Redesigning a nanobody against a PEGA domain

The target is a bacterial PEGA domain-containing protein.

Target sequence: MEHVIVRFPESRIVFIDGAEGGITNRRLRVDEGTHTFKLADPKDYTPNWRRPTVTGTNPNKPMEVIFEKIQV

Starting nanobody, numbered sequentially rather than by antibody convention: QVQLVETGGGSVQAGDSLTLSCAASERIVGMIEIGWYRQVPGKEREPVAALILILGSTNYADSVEGRFTISRDNAKNTMYLRMSSLKPEDTAVYYCAAGVLTRRGTSEQYWGQGTQVTVSS

The predicted pose of the binder on its target:
Amino acid sequence: MEHVIVRFPESRIVFIDGAEGGITNRRLRVDEGTHTFKLADPKDYTPNWRRPTVTGTNPNKPMEVIFEKIQV
Amino acid sequence: QVQLVETGGGSVQAGDSLTLSCAASERIVGMIEIGWYRQVPGKEREPVAALILILGSTNYADSVEGRFTISRDNAKNTMYLRMSSLKPEDTAVYYCAAGVLTRRGTSEQYWGQGTQVTVSS
């Protein structure tokens, strides 16, 4: 079981592999492996998705998945 | 009305290269991103590469970064995926997609029909 924080300047629903998986800026748990991360609409963020391989994490050292806010 | 058509798929051996093309039947107004996805039977379609048009930047899945390159020829309404150092795990049907921003700030996507890429060891 791996640990991830999806970073974004505001609270936003996170989709992991197409399913609602949590909220930005909170520690989330995912299985080890490759996962697709997206945010809920509006489409005011970049990149459009991230697909990292999540491995080697622990609760004190989660992987950070970063989205930046853009003006659309 | 707008159609995307992929070409360039085929069977190759591990280590080989292929270039996929995706042609649009007409220019797509409001396009914010273009990209490639792939699907293995029994699994969900996964994103592979994207060109984020509003930033002029590229985005790649970890599994293909350094091996695949997405590009676009605006004059021909065509995008490309150059795939090098191909591996058997790259075997899939590859789809091109164009994302268009709606006035509500959501996106809609146009999809191609797909082209098969098979990589033998």

All structures and binding effects described here come from computation, not from measurement.

Round 1. The starting design, our first reference, receives E33N, L55N and N59L. Its Glu33 (CDR1) hydrogen-bonds to target Asn48, and Leu55 (CDR2) rests on target Thr46. Asn59 (CDR2) lies against target Pro47 and Trp49 and hydrogen-bonds to Asn48 and the Trp49 backbone. The predicted consequence is much worse binding. No reliable pose emerges, so there are no new contacts to read. Leucine's side chain cannot hydrogen-bond, a plausible cost, but any of the three swaps could be responsible.

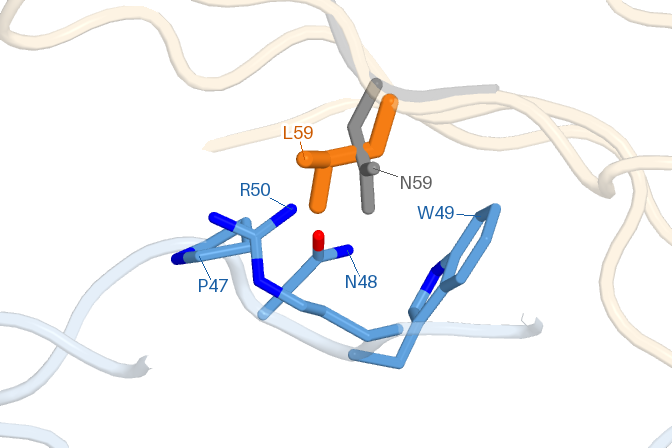
N59L overlaid on the earlier pose near target Pro47, Asn48, Trp49 and Arg50, with the old side chain gray, the new one orange and target residues blue. Dashes in these pictures mark polar contacts in a single prediction; the text counts only contacts that most of the models share.

Round 2. Consider E33Q, L55F and L101K, which replace the binder's contacts with target Asn48, Thr46 and, through Leu101 in CDR3, Lys43. Relative to the reference, predicted affinity falls sharply. The binder's placement becomes uncertain. A lysine beside target Lys43 could be repelled, though this combination cannot establish that.

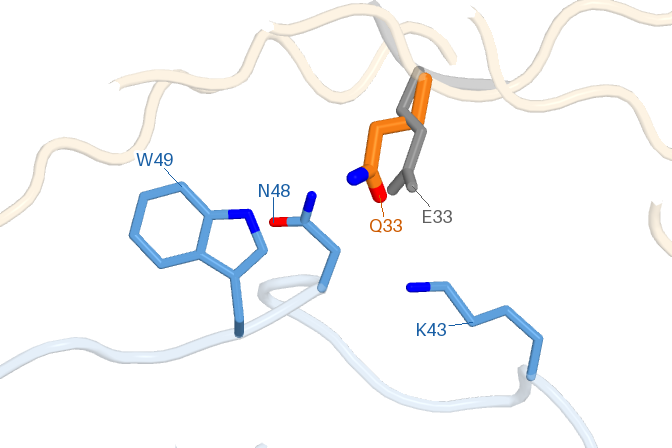
E33Q overlaid on the earlier pose, with target Lys43, Asn48 and Trp49.

Round 3. E33T shortens the binder's partner for target Asn48, while A50W enlarges a CDR2 alanine lying against target Trp49. The bottom line is far poorer predicted binding. The model finds no convincing arrangement. Threonine may fall short of Asn48, and tryptophan may not fit where a methyl group sat.

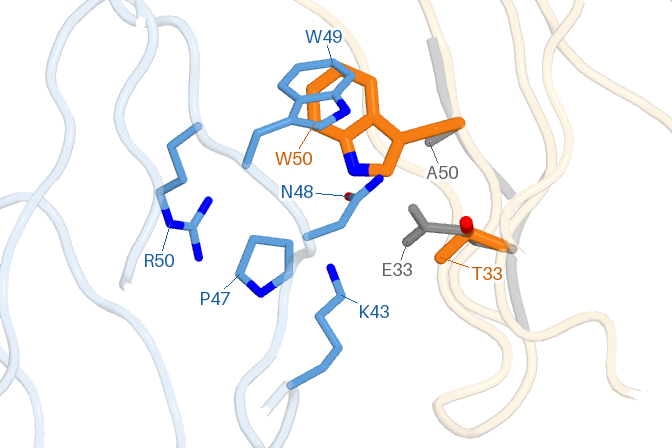
E33T and A50W overlaid on the earlier pose, with target Lys43 and Pro47 through Arg50.

Round 4. L101M changes only the CDR3 leucine that touches target Lys43. It appears to have little effect on predicted binding, and the reference stays. Met101 just grazes target Ile70, which binder Ile54 leaves. Meanwhile binder Thr106 meets Lys43, and framework Tyr37 and Asp62 pack against target Trp49 and Thr53. These small exchanges may cancel out.

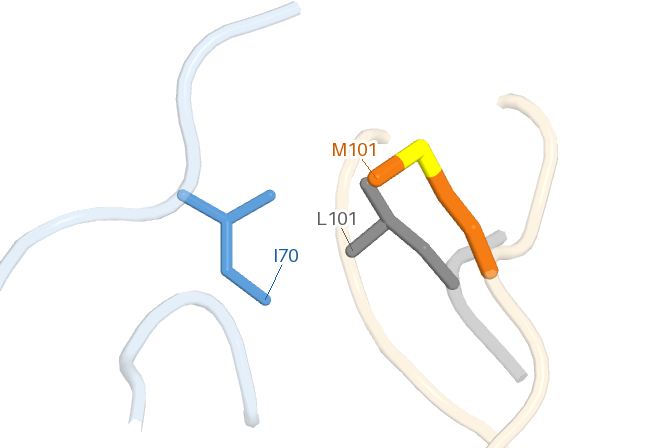
L101M near target Ile70, with the old binder overlaid on the new pose.

Round 5. G105D adds an acidic side chain to a CDR3 glycine whose backbone hydrogen-bonds to that of target Lys43. Put simply, the binder is predicted to stick about as before, and the swap is not kept. Asp105 gives up that bond and leans on target Val72, apparently an even trade.

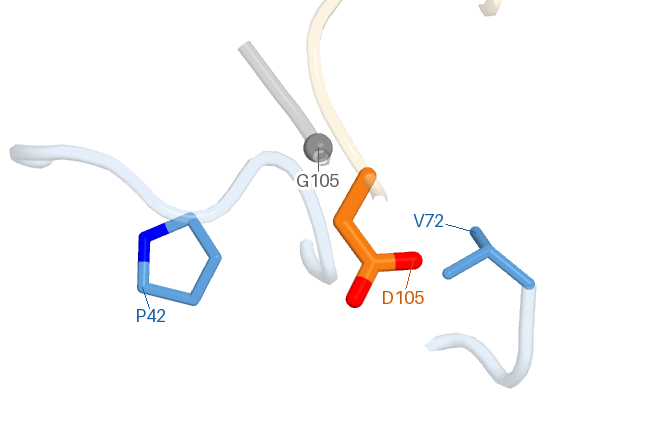
G105D with target Pro42 and Val72.

Round 6. Next is N59D alone, at the binder residue that contacts target Pro47, Asn48 and Trp49. Predicted binding worsens greatly, and no trustworthy pose remains. Aspartate has nearly asparagine's shape, but carries a negative charge and cannot donate a side-chain hydrogen bond. The likely lesson is that this site needs a neutral hydrogen-bond donor, so matching shape is not enough.

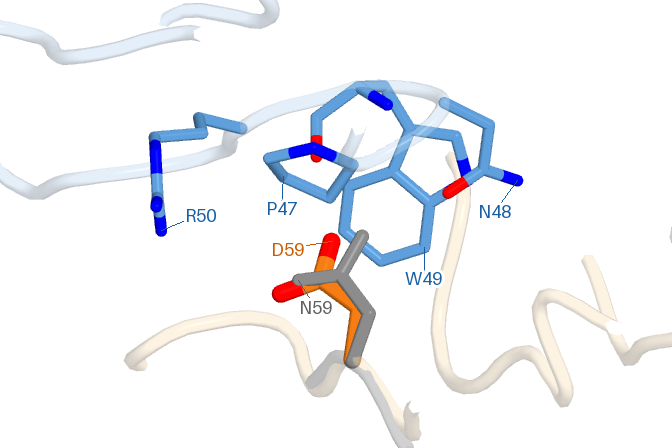
N59D overlaid on the earlier pose, with target Pro47 through Arg50.

Round 7. Take I32V, A50R and N59Q together. Binder Ile32 (CDR1) touches target Lys43, Ala50 touches Trp49, and Asn59 bonds to Asn48 and the Trp49 backbone. Computed affinity drops far below the reference's, with no settled placement. Glutamine keeps the amide but may hold it too far out. Crowding by the binder's new arginine is equally possible.

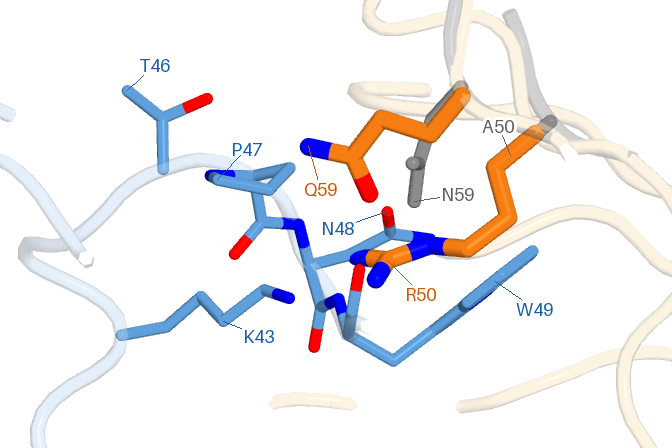
N59Q and A50R overlaid on the earlier pose, with target Lys43 and Thr46 through Trp49.

Round 8. E33M, A50R and L55S alter the binder residues facing target Asn48, Trp49 and Thr46, respectively. The upshot is much poorer predicted binding, without a dependable pose. Methionine cannot reproduce glutamate's hydrogen bonding, arginine needs far more room than alanine, and serine offers little nonpolar surface. Their separate costs are unknown.

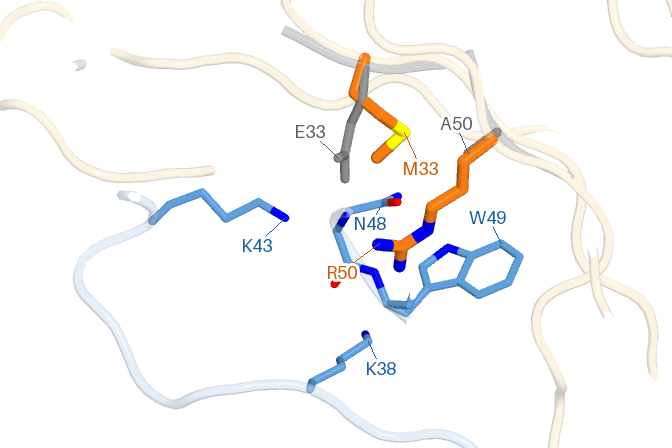
A50R and E33M overlaid on the earlier pose, with target Lys38, Lys43, Asn48 and Trp49.

Round 9. S57T changes a CDR2 serine with no lasting target contact, and G105R replaces the glycine bonded to target Lys43's backbone. The pair appears to improve predicted binding greatly and becomes the reference. Thr57 still makes no steady contact, while Arg105 lies against target Val72. Asp105 also reached Val72, without benefit, so that contact alone is no explanation. Arginine's long aliphatic stem may cover it better, or threonine may steady CDR2.

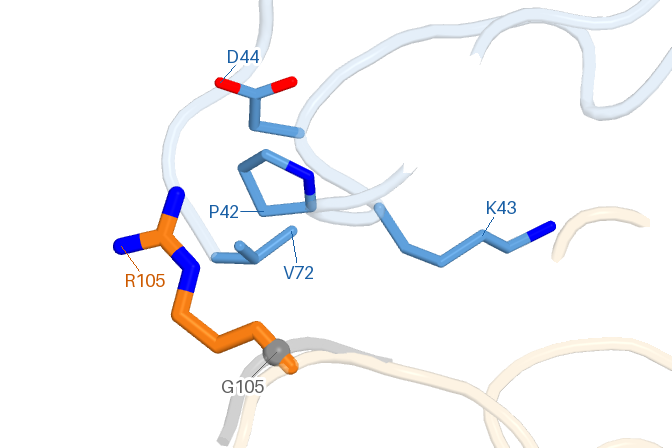
G105R with target Pro42, Lys43, Asp44 and Val72.

Round 10. L53I in CDR2 joins G99S and R103P in CDR3, all at positions without persistent target contact. In plain terms, this binder is predicted to stick more tightly, and all three swaps are carried forward. Ser99 adds a hydrogen bond to target Asn48, while Ile53 and Pro103 still have no regular partner. The new bond is an attractive explanation, but proline may also stiffen the loop.

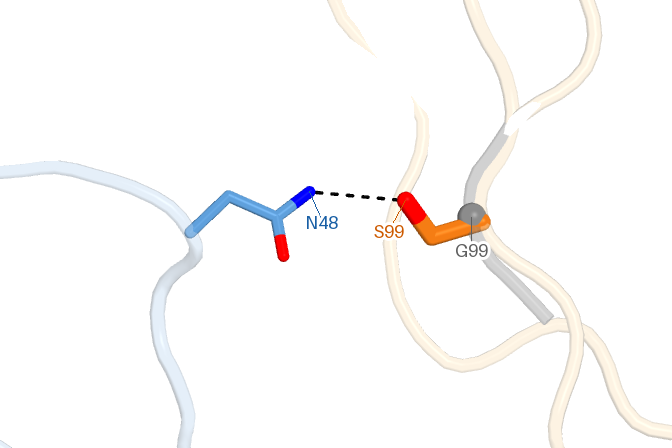
G99S near target Asn48, with the old binder overlaid on the new pose.

Round 11. Here the swap is I52V, which trims one carbon from a CDR2 residue resting on target Pro47. Predicted binding improves, giving a new reference. Val52 touches the same proline, so the contacts do not explain the gain. Perhaps the smaller side chain lets the surfaces settle together more comfortably.

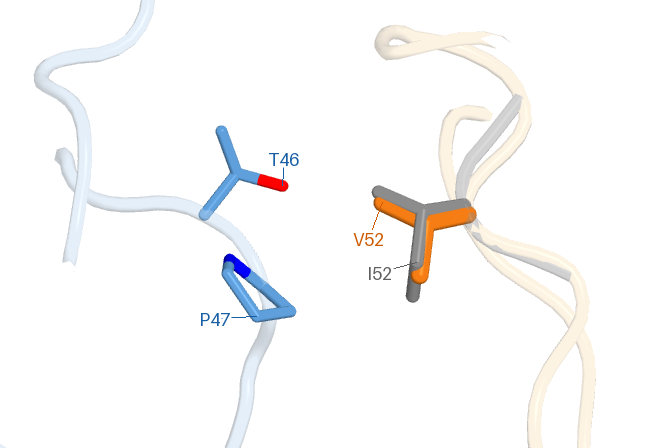
I52V with target Thr46 and Pro47.

Round 12. Consider three CDR3 swaps, S99G, R105P and S107G. In the reference, Ser99 bonds to target Asn48, Arg105 covers Val72, and Ser107 makes a backbone-to-backbone hydrogen bond with Lys43. Predicted affinity is greatly lowered, and the pose becomes unreliable. Besides removing the serine hydroxyls, two glycines and a proline may upset the loop shape that presents its backbone to Lys43.

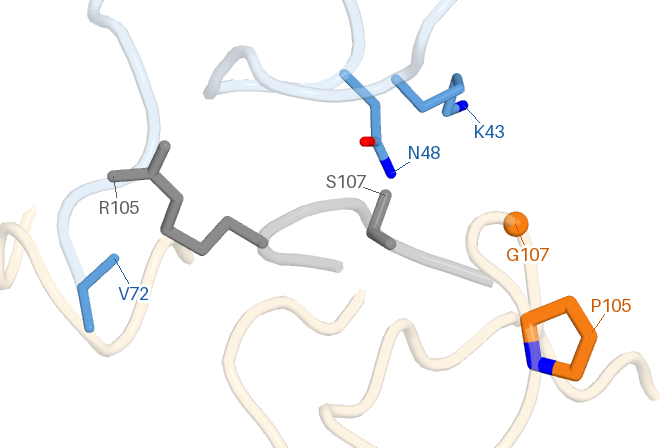
R105P and S107G overlaid on the earlier pose, with target Lys43, Asn48 and Val72.

Round 13. V52E, L55F and N59R all fall in CDR2. Val52 touches target Pro47, Leu55 now touches Thr46 and Glu68, and Asn59 packs against Trp49 and bonds to its backbone. The net result is far poorer predicted binding. Glu52 only brushes Pro47, and Phe55 loses steady contact. Arg59 keeps the backbone bond but sits near the like-charged target Arg50. Binder Ile54 leaves Thr46 and Ile70, and Glu33 loses its bond to the Asn48 backbone. Lost packing and repulsion probably outweigh gains elsewhere, including a bond from binder Gln109 to Lys43.

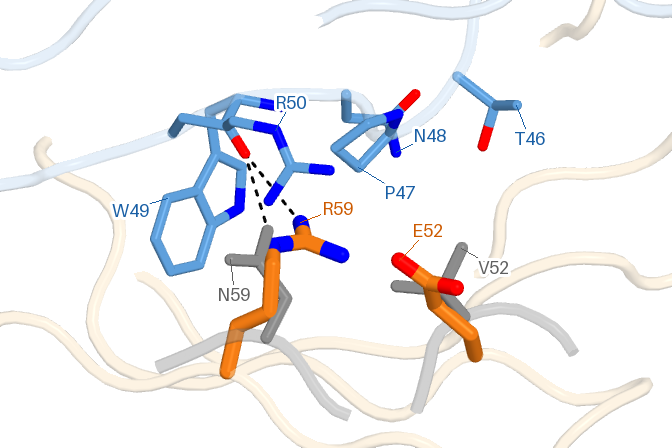
N59R and V52E with target Thr46 through Arg50.

Round 14. L55R, N59Y and R105F replace the binder's contacts with target Thr46 and Glu68, Trp49, and Val72, respectively. They appear to impair predicted binding severely. Arg55 forms a salt bridge with Glu68, and Phe105 stays on Val72. Tyr59 lies against target Pro47 and Arg50 but loses the Trp49 backbone bond, and binder Ile54 again leaves Thr46 and Ile70. A new salt bridge seemingly cannot make up for a displaced CDR2.

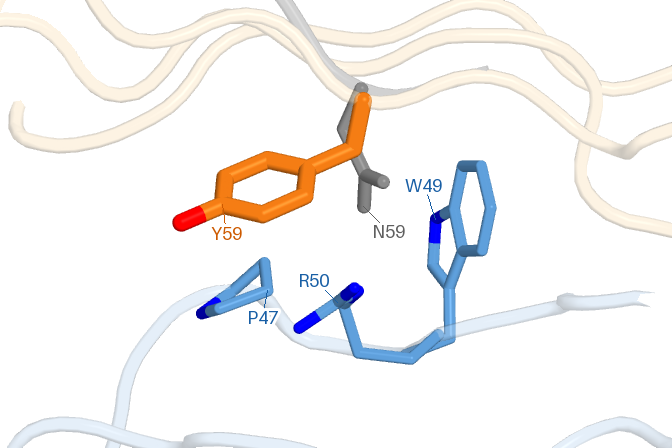
N59Y with target Pro47, Trp49 and Arg50.

Round 15. Now come I54N, N59E and T106H. Binder Ile54 spans target Thr46 and Ile70, Asn59 bonds to the Trp49 backbone, and Thr106 rests on Lys43 and Asp44. Simply put, the binder is expected to stick far less tightly. No credible pose is found. Glu59 may share Asp59's lack of a donor, though a polar residue at 54 could also spoil nonpolar packing.

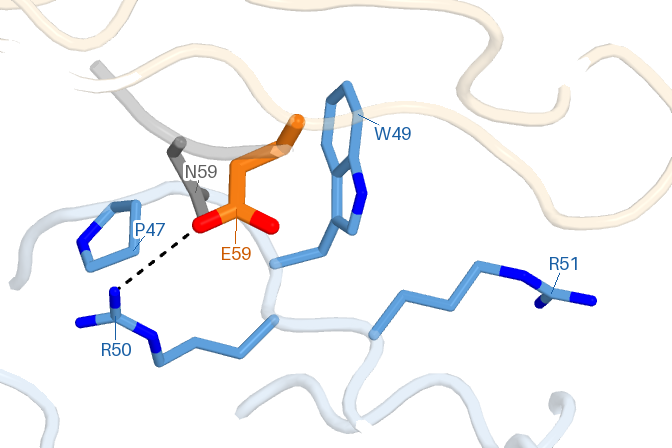
N59E with target Pro47, Trp49, Arg50 and Arg51.

Round 16. This round combines I32R, L101W and R105G. Binder Ile32 and Leu101 now only skim target Ile70, while Arg105 lies on Val72. Predicted binding worsens markedly. Arg32 packs against target Lys43 and bonds to Asn48 and the Tyr45 backbone, Trp101 covers Ile70 and Val72, and Gly105 bonds to the Lys43 backbone. Despite these and other gains, binder Tyr37, Ile54 and Leu55 lose Trp49, Thr46 and Glu68, respectively. The bulkier residues may shift the fit, or losing Arg105 may be the cost.

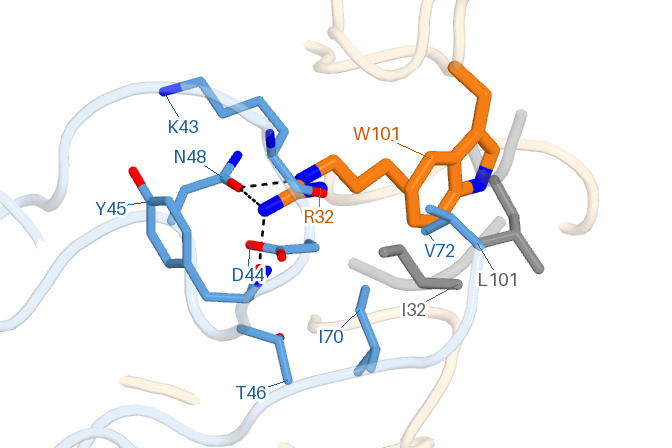
I32R and L101W with target Lys43 through Thr46, Asn48, Ile70 and Val72.

Round 17. Take T57S, S99G and R105G, which restore three starting residues. Binder Thr57 has no steady partner, Ser99 bonds to target Asn48, and Arg105 touches Val72. Against the reference, computed affinity is much lower. Ser57 and Gly99 make no lasting contact, and Gly105 only grazes target Lys43, Asp44, Ile70 and Val72. Extra packing of binder Glu46 on target Arg51 does not compensate. The three replaced residues evidently matter as a group, perhaps partly because glycines loosen CDR3.

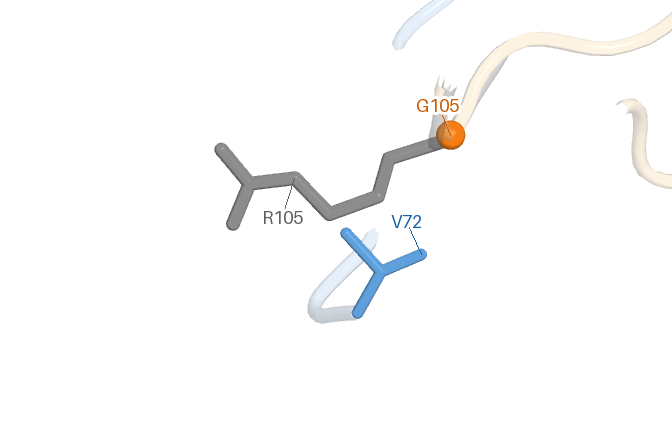
R105G with target Val72.

Round 18. E33Q, L101I and R105T change the binder's glutamate bonded to both the side chain and backbone of target Asn48, its leucine skimming Ile70, and its arginine on Val72. The bottom line is much weaker predicted binding, with no well-defined pose. Glutamine trades a charged oxygen for a donor group, which may mismatch Asn48, but the other swaps cannot be excluded.

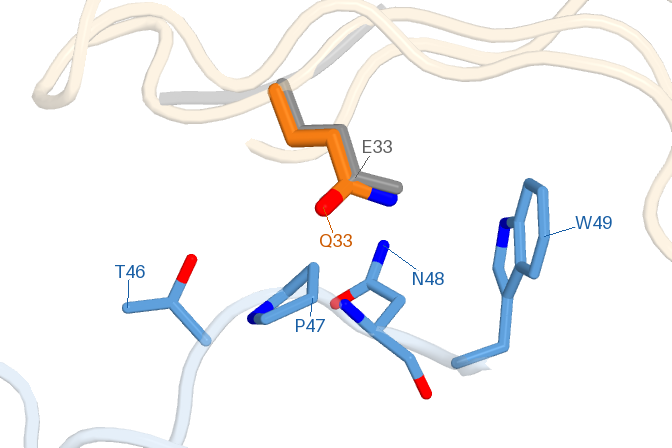
E33Q overlaid on the earlier pose, with target Thr46 through Trp49.

The best design is the reference from round 11, carrying I52V, L53I, S57T, G99S, R103P and G105R. It is predicted to bind far better than the start, with a confidently modelled interface.

Final sequence: QVQLVETGGGSVQAGDSLTLSCAASERIVGMIEIGWYRQVPGKEREPVAALVIILGTTNYADSVEGRFTISRDNAKNTMYLRMSSLKPEDTAVYYCAASVLTPRRTSEQYWGQGTQVTVSS

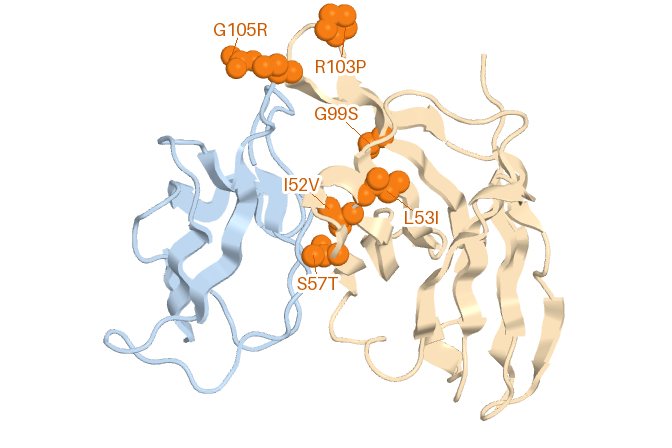
The whole final complex, with the target pale blue, the binder pale orange and side chains that differ from the start as orange spheres.

The predictions favor a binder that surrounds target Asn48 and Trp49 with well-matched hydrogen-bonding groups: an acid at 33, a short neutral amide at 59 and a small hydroxyl at 99. Evidence is clearest for Asn59, where aspartate alone is very damaging. Every variant replacing Glu33 also fares badly, though always alongside other swaps.

Around that center, the models favor modest aliphatic residues: valine rather than isoleucine at 52 against target Pro47, Ile54 against Thr46 and Ile70, and Leu55 against Thr46 and Glu68. In CDR3, they favor the set with Arg105 on Val72, Thr106 on Lys43 and Asp44, and Ser107's backbone bonded to Lys43. Ile53, Thr57 and Pro103 come with improved designs, but their own contributions are unresolved.

The framework also carries the modelled interface, although no swap tests it. Binder Tyr37 meets target Trp49, Glu46 forms a salt bridge with Arg51, and Ala61 packs against that arginine. Binder Pro47 rests on target Thr36, Trp49 and Arg51, and Asp62 bonds to the backbone at Arg51 and Thr53.

Above all, the predictions argue against charge at binder position 59. More tentatively, they disfavor bulk at 50 and 59, charge at 52, new glycines in CDR3, and added contacts that come at the expense of CDR2's packing.